Minibinder design review: the N-terminal domain of an IS110-like transposase

A tyrosine on a β-strand, with two lysines close by, was the landmark of this site. The target was the transposase IS110-like N-terminal domain-containing protein from Acidobacteriota, possibly a single domain of it, and the binder was a helical protein of 69 residues. All structures were computer models, and every effect on binding was predicted from them, with nothing measured.

Target sequence: MKFYCGIDLSARDCHVCVIDQQLKIVVQQKLRNELPRICQLLSPYKANLKIVVESTFNWYWLIDGLQAEGFADYSV

Starting binder: QIIEMIREAASQNSPLALAMFLLAADFEESSSEEEVRELIRRVLDVLRRNGIISESTVRRLEREVDEQQ

This is the structural model for those sequences.
């Protein structure tokens, strides 16, 4: 089952939303910009998750972290 | 056309809209034009109900969806 994640990345926090293929929101949370918590939140969906990140700030730490944790399908 | 409609909705800087954009783009690759049109109507409804886009924006985009070839 495929999932889709949008992340709005700000300087100190991010807003994360995950939906399924039926347009149902399965995650909607605001998190501090702390990689372990973000990865923990997304880990249940990792096998079939597409991620898009929108940011006007440095986003490399997030992309590098997602890659290191085995998330395969992400863009900015 | 369809992608542009979703991109306009996503310009509201909403993680929900971003996720919907990504889903719709993925769906478009493997679906008929009518199936994509129906998905877009549902996406717009979800975005409206969640306060991401205005009623006037929804009506404009739905009109554009209905006028597709």
């Amino acid at each position: 089952m495929k999932f889709y994640c949008g992340i709005d990345l700000s300087a100190r926090d991010c807003h994360v939303c995950v939906i399924d293929q039926q347009l149902k929101i399965v995650v909607q949370q605001k998190l501090r910009n702390e990689l372990p918590r973000i990865c923990q939140l997304l880990s249940p969906y990792k096998a079939n998750l597409k991620i898009v990140v929108e940011s006007t700030f440095n986003w490399y730490w997030l992309i590098d972290g997602l890659q290191a944790e085995g998330f395969a399908d992400y863009s900015v | 056309q369809i992608i542009e409609m979703i991109r306009e909705a996503a310009s509201q800087n909403s993680p929900l809209a971003l996720a919907m954009f990504l889903l719709a783009a993925d769906f478009e690759e493997s679906s008929s034009e009518e199936e994509v049109r129906e998905l877009i109507r549902r996406v717009l409804d979800v975005l409206r109900r969640n306060g991401i886009i205005s009623e006037s924006t929804v009506r404009r985009l739905e009109r554009e969806v209905d006028e597709q070839q």

In the starting model, the binder's second helix lay across the target's strands, from D8 and H15 at one end to Y4, K2 and K50 at the other. Its third helix rested against L23 in a target loop. Both chains had a leucine at position 23. Each mutant was made from, and compared with, the parent, meaning the best design up to that point.

Mutant 1. The binder's mutations were P to K at position 15, L to Q at position 16 and L to Y at position 39. In the second helix, P15 had packed on target D8, H15, V16 and C17, and L16 on C17 and I25. L39, in the third helix, had touched target L23. Due to these mutations, the predicted interaction was severely undermined, and the parent stayed. No reliable binding pose emerged. Putting charged and polar groups against a largely nonpolar patch was a plausible cause, but the blame could not be divided.

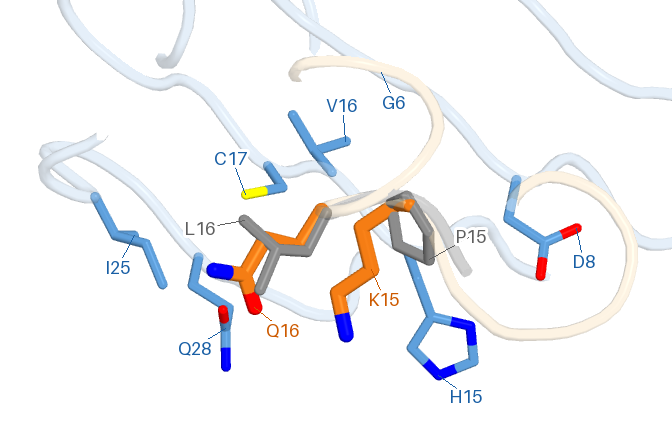
P to K at position 15 and L to Q at position 16 near target D8, H15, C17 and I25, with old side chains gray, new ones orange and target residues blue. Dashes in these pictures mark polar contacts in a single prediction; the discussion ignores those that don't recur across predictions.

Mutant 2. This combined L to I at position 16, L to Y at position 18 and L to A at position 39. The leucines had contacted target C17 and I25, E54, and L23, respectively. Under these mutations, interaction with the target was predicted to be strongly disfavoured, and they were dropped. The model could not place the binder with confidence. All three residues remained fairly hydrophobic, so a mismatch in shape or size seemed likelier than one in polarity.

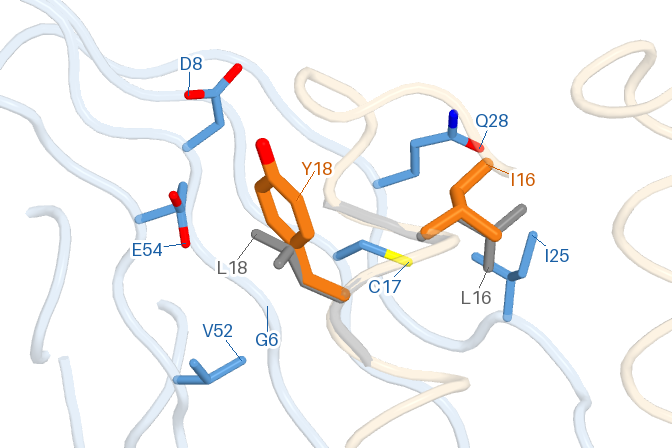
L to Y at position 18 and L to I at position 16, with target C17, I25, V52 and E54.

Mutant 3. The mutations were L to V at position 18, L to S at position 39 and V to T at position 46. Binder L18 had touched target E54, while L39 and V46 had both met target L23. Next to the parent, this mutant was predicted to bind far worse and was set aside. Again there was no dependable pose. Two hydroxyl groups may have spoiled the nonpolar face of the third helix, or valine may have been too short at position 18.

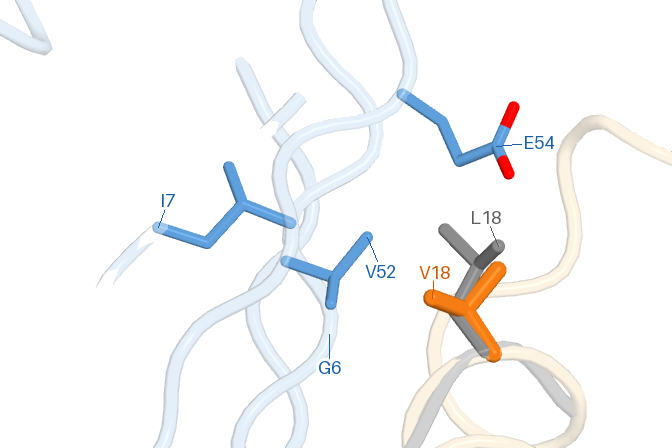
L to V at position 18, with target G6, I7, V52 and E54.

Mutant 4. Here the binder received L to G at position 22, D to E at position 26 and V to I at position 43. L22 had packed on target Y4, K50, I51 and V52, and V43 on target L23. D26 had formed salt bridges with K2 and K50 and a hydrogen bond with Y4. The combination was worth a look because it improved predicted binding, and it became the parent. G22 only grazed Y4, K50 and V52, while binder L18 gained contact with V52 and I43 stayed on target L23. E26 kept the K2 salt bridge and the Y4 hydrogen bond, but lost the K50 bridge and approached the like-charged D73. Removing bulk at position 22 may have let the helix settle differently, though no single mutation could be credited.

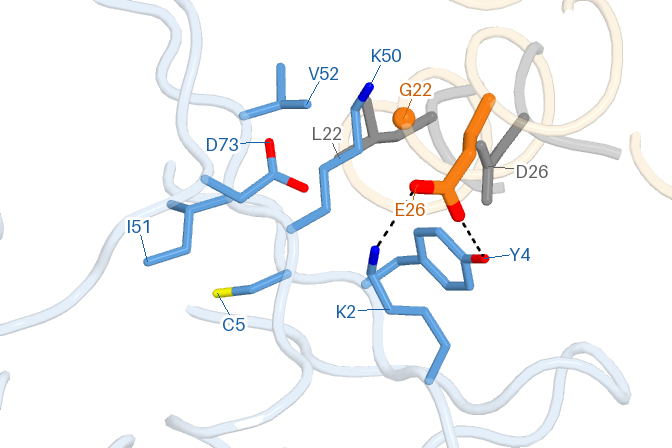
D to E at position 26 and L to G at position 22, with target K2, Y4, K50, V52 and D73.

Mutant 5. The only mutation was L to N at position 18, where the binder's leucine now lay on target G6, V52 and E54. Due to this mutation, the modelled interaction was weakened, so leucine was retained. N18 held on to V52 alone. A glycine such as G6 leaves room above a strand, and leucine probably covered that space better than a shorter, polar amide could.

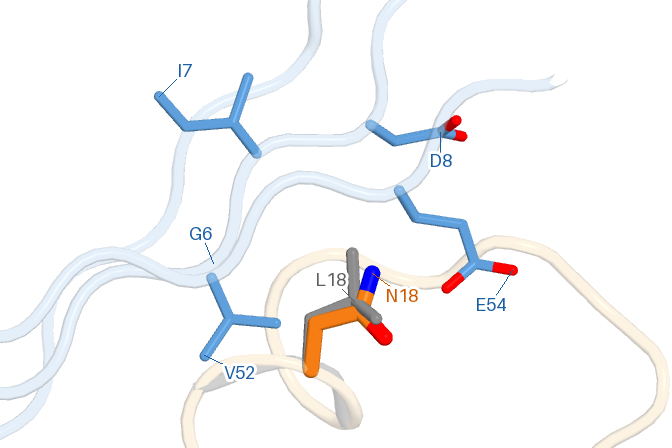
L to N at position 18, with target G6, D8, V52 and E54.

Mutant 6. The binder's mutations were P to S at position 15, L to H at position 23 and E to R at position 33. P15 had sat on target G6, H15, V16 and C17, and binder L23 on target Y4, I19, Q21 and L23. E33 had made no lasting contact. Under this set, predicted binding was essentially unaffected, and the parent stayed. S15 kept H15, V16 and C17, and binder S14 gained a backbone hydrogen bond to target D8. H23 packed on Y4 and Q21 and hydrogen-bonded to the Q21 backbone, while R33 remained out of contact. The new polar bonds may have offset the lost packing.

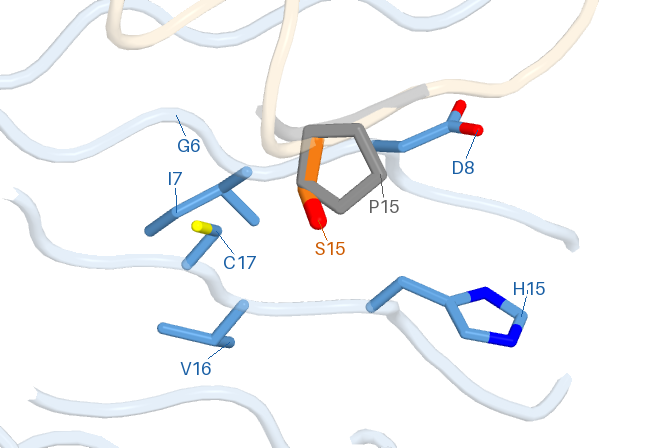
P to S at position 15, with target D8, H15, V16 and C17.

Mutant 7. This tested E to G at position 26, where the binder's glutamate had paired with target K2 and hydrogen-bonded to Y4. Next to the parent, the mutant was expected to bind worse, and it was not kept. G26 merely brushed K50. Binder N13 also lost its packing on target D8, and binder L23 on I19. The glutamate's interactions apparently outweighed any repulsion from D73, although glycine may also have loosened the helix.

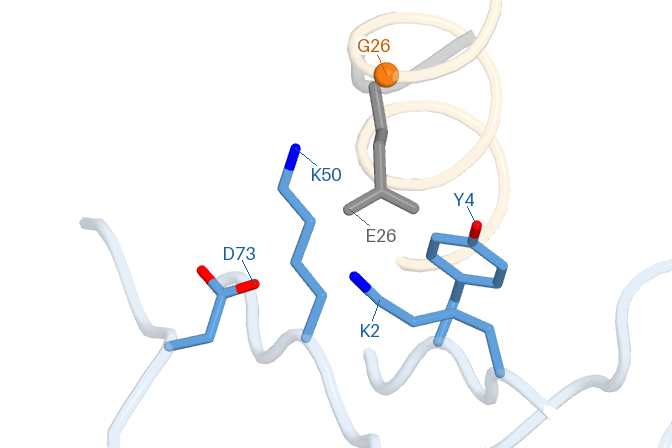
E to G at position 26, with target K2, Y4, K50 and D73.

Mutant 8. The mutations were L to Y at position 16, A to I at position 19 and R to K at position 42. Binder L16 had packed on target C17 and I25, and A19 on C5 and I19. R42 had only skimmed target L23. The notable result was a large fall in predicted binding, and the parent stood. No credible pose was found. Larger side chains at positions 16 and 19 may have held the helix off the strands, but neither was tested alone.

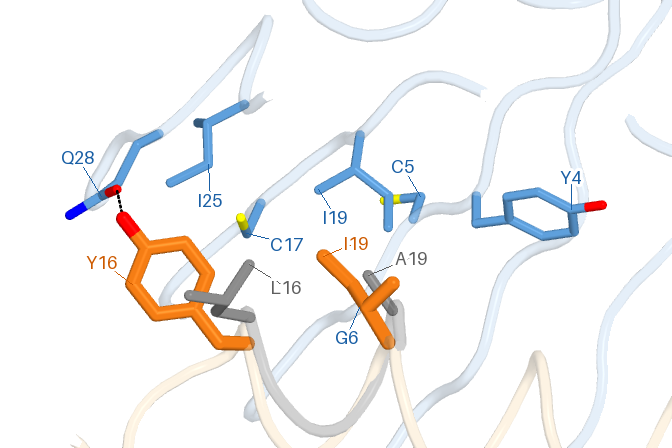
A to I at position 19 and L to Y at position 16, with target C5, C17, I19 and I25.

Mutant 9. The mutation was M to I at position 5, in the binder's first helix, where methionine had no steady contact with the target. Due to this mutation, the predicted interaction was reinforced, and the mutant became the parent. I5 made no steady contact either, so the interface did not explain the gain. An effect on the binder's own packing was one possibility.

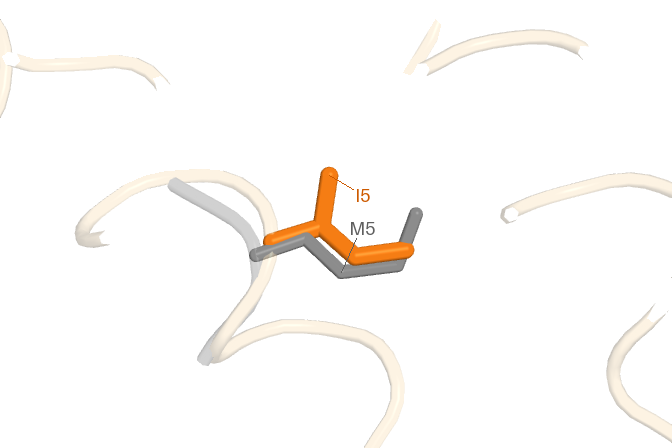
M to I at position 5, with no target residue near enough to be drawn.

Mutant 10. This was N to H at position 13, in the binder loop before the second helix. The asparagine had been in faint contact with target D8. Under this mutation, modelled binding was about unchanged, and the parent was retained. H13 packed more fully on D8, but that contact at the edge of the site seemed to add little.

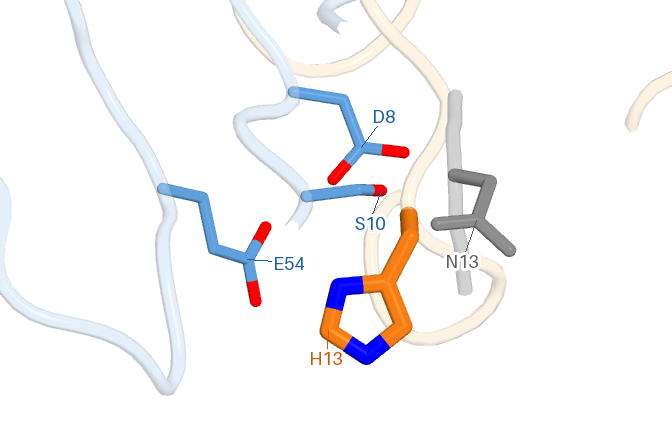
N to H at position 13, with target D8, S10 and E54.

Mutant 11. The mutation was R to L at position 42, where the binder's arginine now packed on target L23. Next to the parent, the mutant was predicted to bind about equally well, so arginine stayed. L42 made the same contact. The aliphatic stem of arginine had probably already supplied the nonpolar surface needed there.

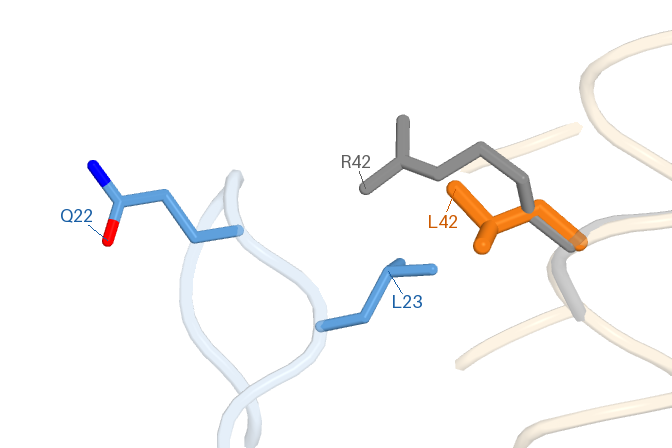
R to L at position 42, with target Q22 and L23.

Mutant 12. The binder received L to T at positions 18 and 23, and E to D at position 26. L18 had covered target G6, D8, V52 and E54, and binder L23 had met target Y4, I19, Q21 and L23. E26 had engaged K2 and Y4. The combination drew attention because it greatly impaired predicted binding, and it was discarded. T18 kept only G6 and V52, and T23 only Y4 and I19. D26 held K2 and Y4 and restored the K50 salt bridge, and binder P15 gained packing on D8. Those gains apparently could not make up for the reach lost with the two threonines.

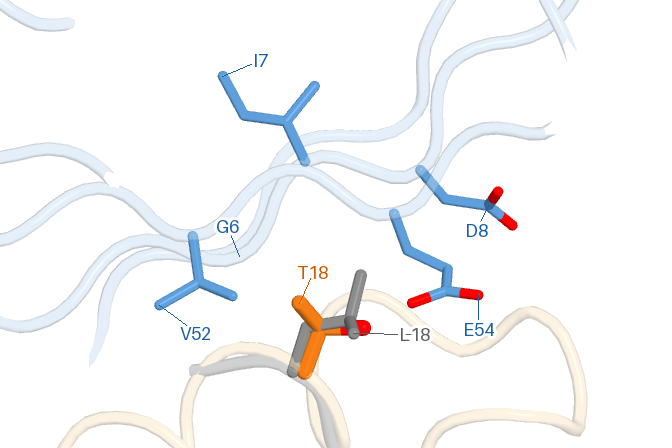
L to T at position 18, with target G6, D8, V52 and E54.

Mutant 13. The mutations were P to H at position 15, L to N at position 23 and E to W at position 26. Binder P15 had rested on target H15, V16 and C17, binder L23 on Y4, I19, Q21 and L23, and E26 had bonded to K2 and Y4. Due to these mutations, the computed interaction was badly undermined, and the parent remained. The binder had no trustworthy placement. Tryptophan could not form the salt bridge, and histidine may have crowded the strands, but their effects could not be separated from that of N23.

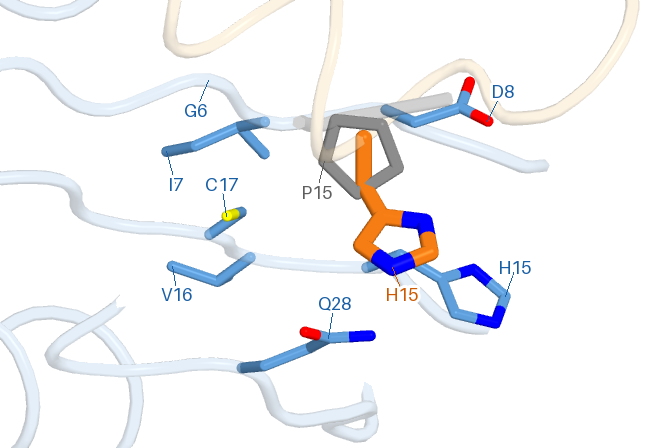
P to H at position 15, with target D8, H15, V16 and C17.

Mutant 14. This combined P to A at position 15, E to H at position 26 and V to I at position 46. Binder P15 and E26 had the contacts just described, and V46 had packed on target L23. Under these mutations, interaction with the target was predicted to be disfavoured, and they were dropped. A15 and I46 preserved their predecessors' contacts. H26 still packed on Y4 but had neither the hydrogen bond nor the K2 salt bridge. That loss was the likeliest cause, in keeping with mutant 7.

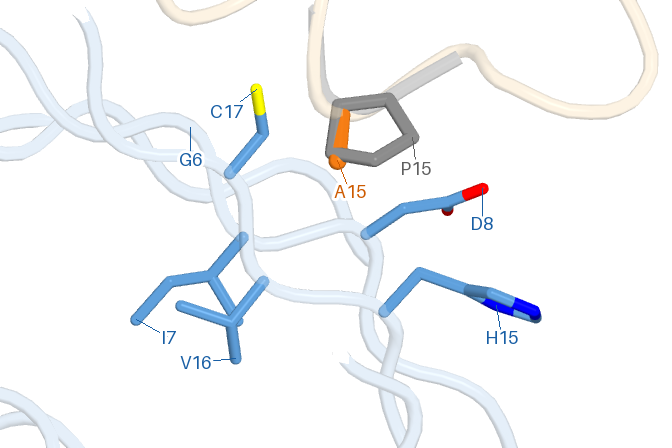
P to A at position 15, with target H15, V16 and C17.

Mutant 15. The binder's mutations were N to G at position 13, M to A at position 20 and A to Q at position 25. N13 had grazed target D8, M20 had packed on target I19 and L23, and A25 had made no steady contact. Next to the parent, this mutant was predicted to bind better, and it took over as parent. Q25 reached target K50, G13 still grazed D8, and A20 only brushed I19. Binder L23 lost its packing on target I19 and L23. The new K50 contact or reduced crowding at position 20 could have helped, but neither was isolated.

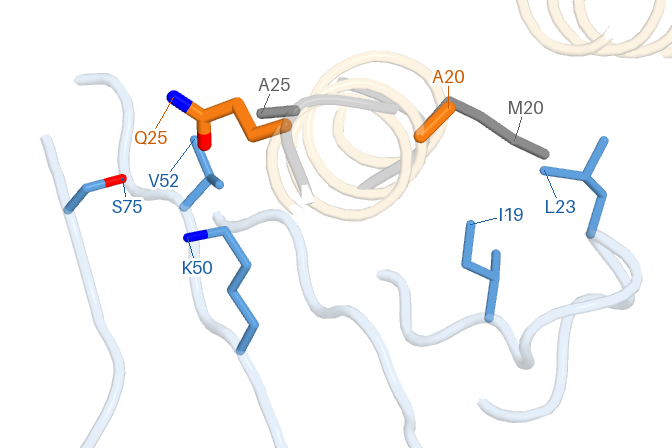
M to A at position 20 and A to Q at position 25, with target I19, L23 and K50.

Mutant 16. The mutations were A to I at position 10, G to N at position 13 and A to Q at position 19. Binder A10 and G13 had lightly touched target E54 and D8, respectively, and A19 had packed on C5 and I19. The set merited a look for its steep drop in predicted binding, and the parent was kept. No convincing pose resulted. Asparagine had served at position 13 in earlier parents, so suspicion fell on the enlarged alanines. As in mutant 8, position 19 may have lacked room.

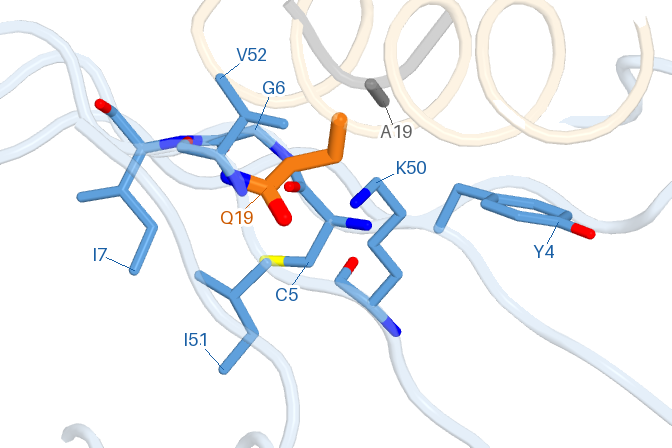
A to Q at position 19, laid onto the earlier design's pose, with target Y4, C5, G6 and V52.

Mutant 17. The sole mutation was L to H at position 23, where the binder's leucine now packed on target Y4 and Q21. With this mutation, the predicted interaction was essentially undisturbed, and leucine stayed. H23 touched the same residues. Together with mutant 6, this suggested that a side chain of sufficient size could serve here even if somewhat polar.

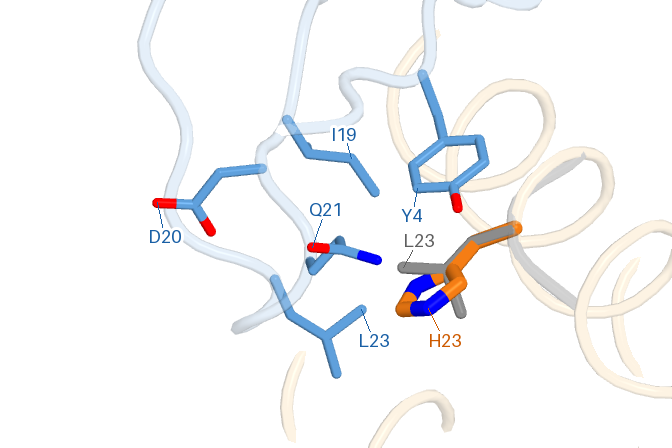
L to H at position 23, with target Y4, I19, Q21 and L23.

The best design overall was mutant 15, which carried forward the mutations of mutants 4 and 9. Its modelled interface was confident, and it was predicted to bind far better than the start.

Final binder: QIIEIIREAASQGSPLALAAFGLAQEFEESSSEEEVRELIRRILDVLRRNGIISESTVRRLEREVDEQQ

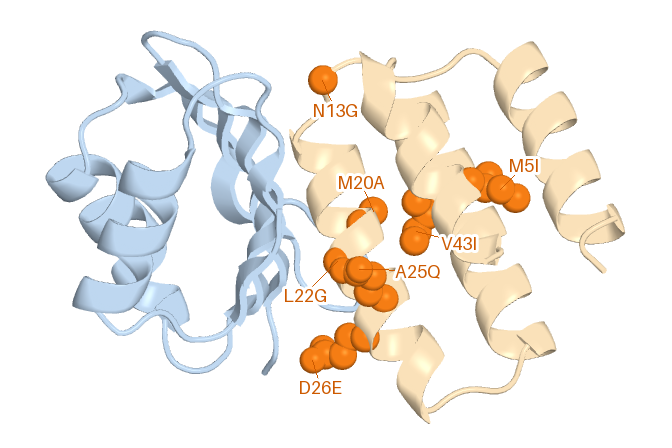
The final complex, with the target pale blue, the binder pale orange and the side chains that differed from the start as orange spheres.

The predictions favoured a second helix lying close against the target's strands. The clearest preferences, each backed by a single mutation, were for binder L18 over target G6, D8, V52 and E54, and for an acidic side chain at position 26 to engage target K2 and Y4. Shorter or polar residues at position 18, and loss of the acid at position 26, were best avoided.

The other preferences rested mostly on combined mutations. The models favoured a compact residue at binder position 15 against target H15, V16 and C17, leucine at position 16 against C17 and I25, and alanine at position 19 against C5 and I19. Bulkier residues at these positions appeared only in mutants with far worse predicted binding. Small residues at positions 20 and 22 and glutamine at position 25, beside target K50, accompanied predicted gains. Binder position 23 accepted leucine or histidine against Y4 and Q21.

Target L23 was best met by nonpolar surface from binder positions 42, 43 and 46, with no charge needed at position 42. Binder L39 was safest left alone, since every mutant that replaced it lost a reliable pose, always alongside other changes. Away from the interface, the predictions favoured isoleucine at binder position 5.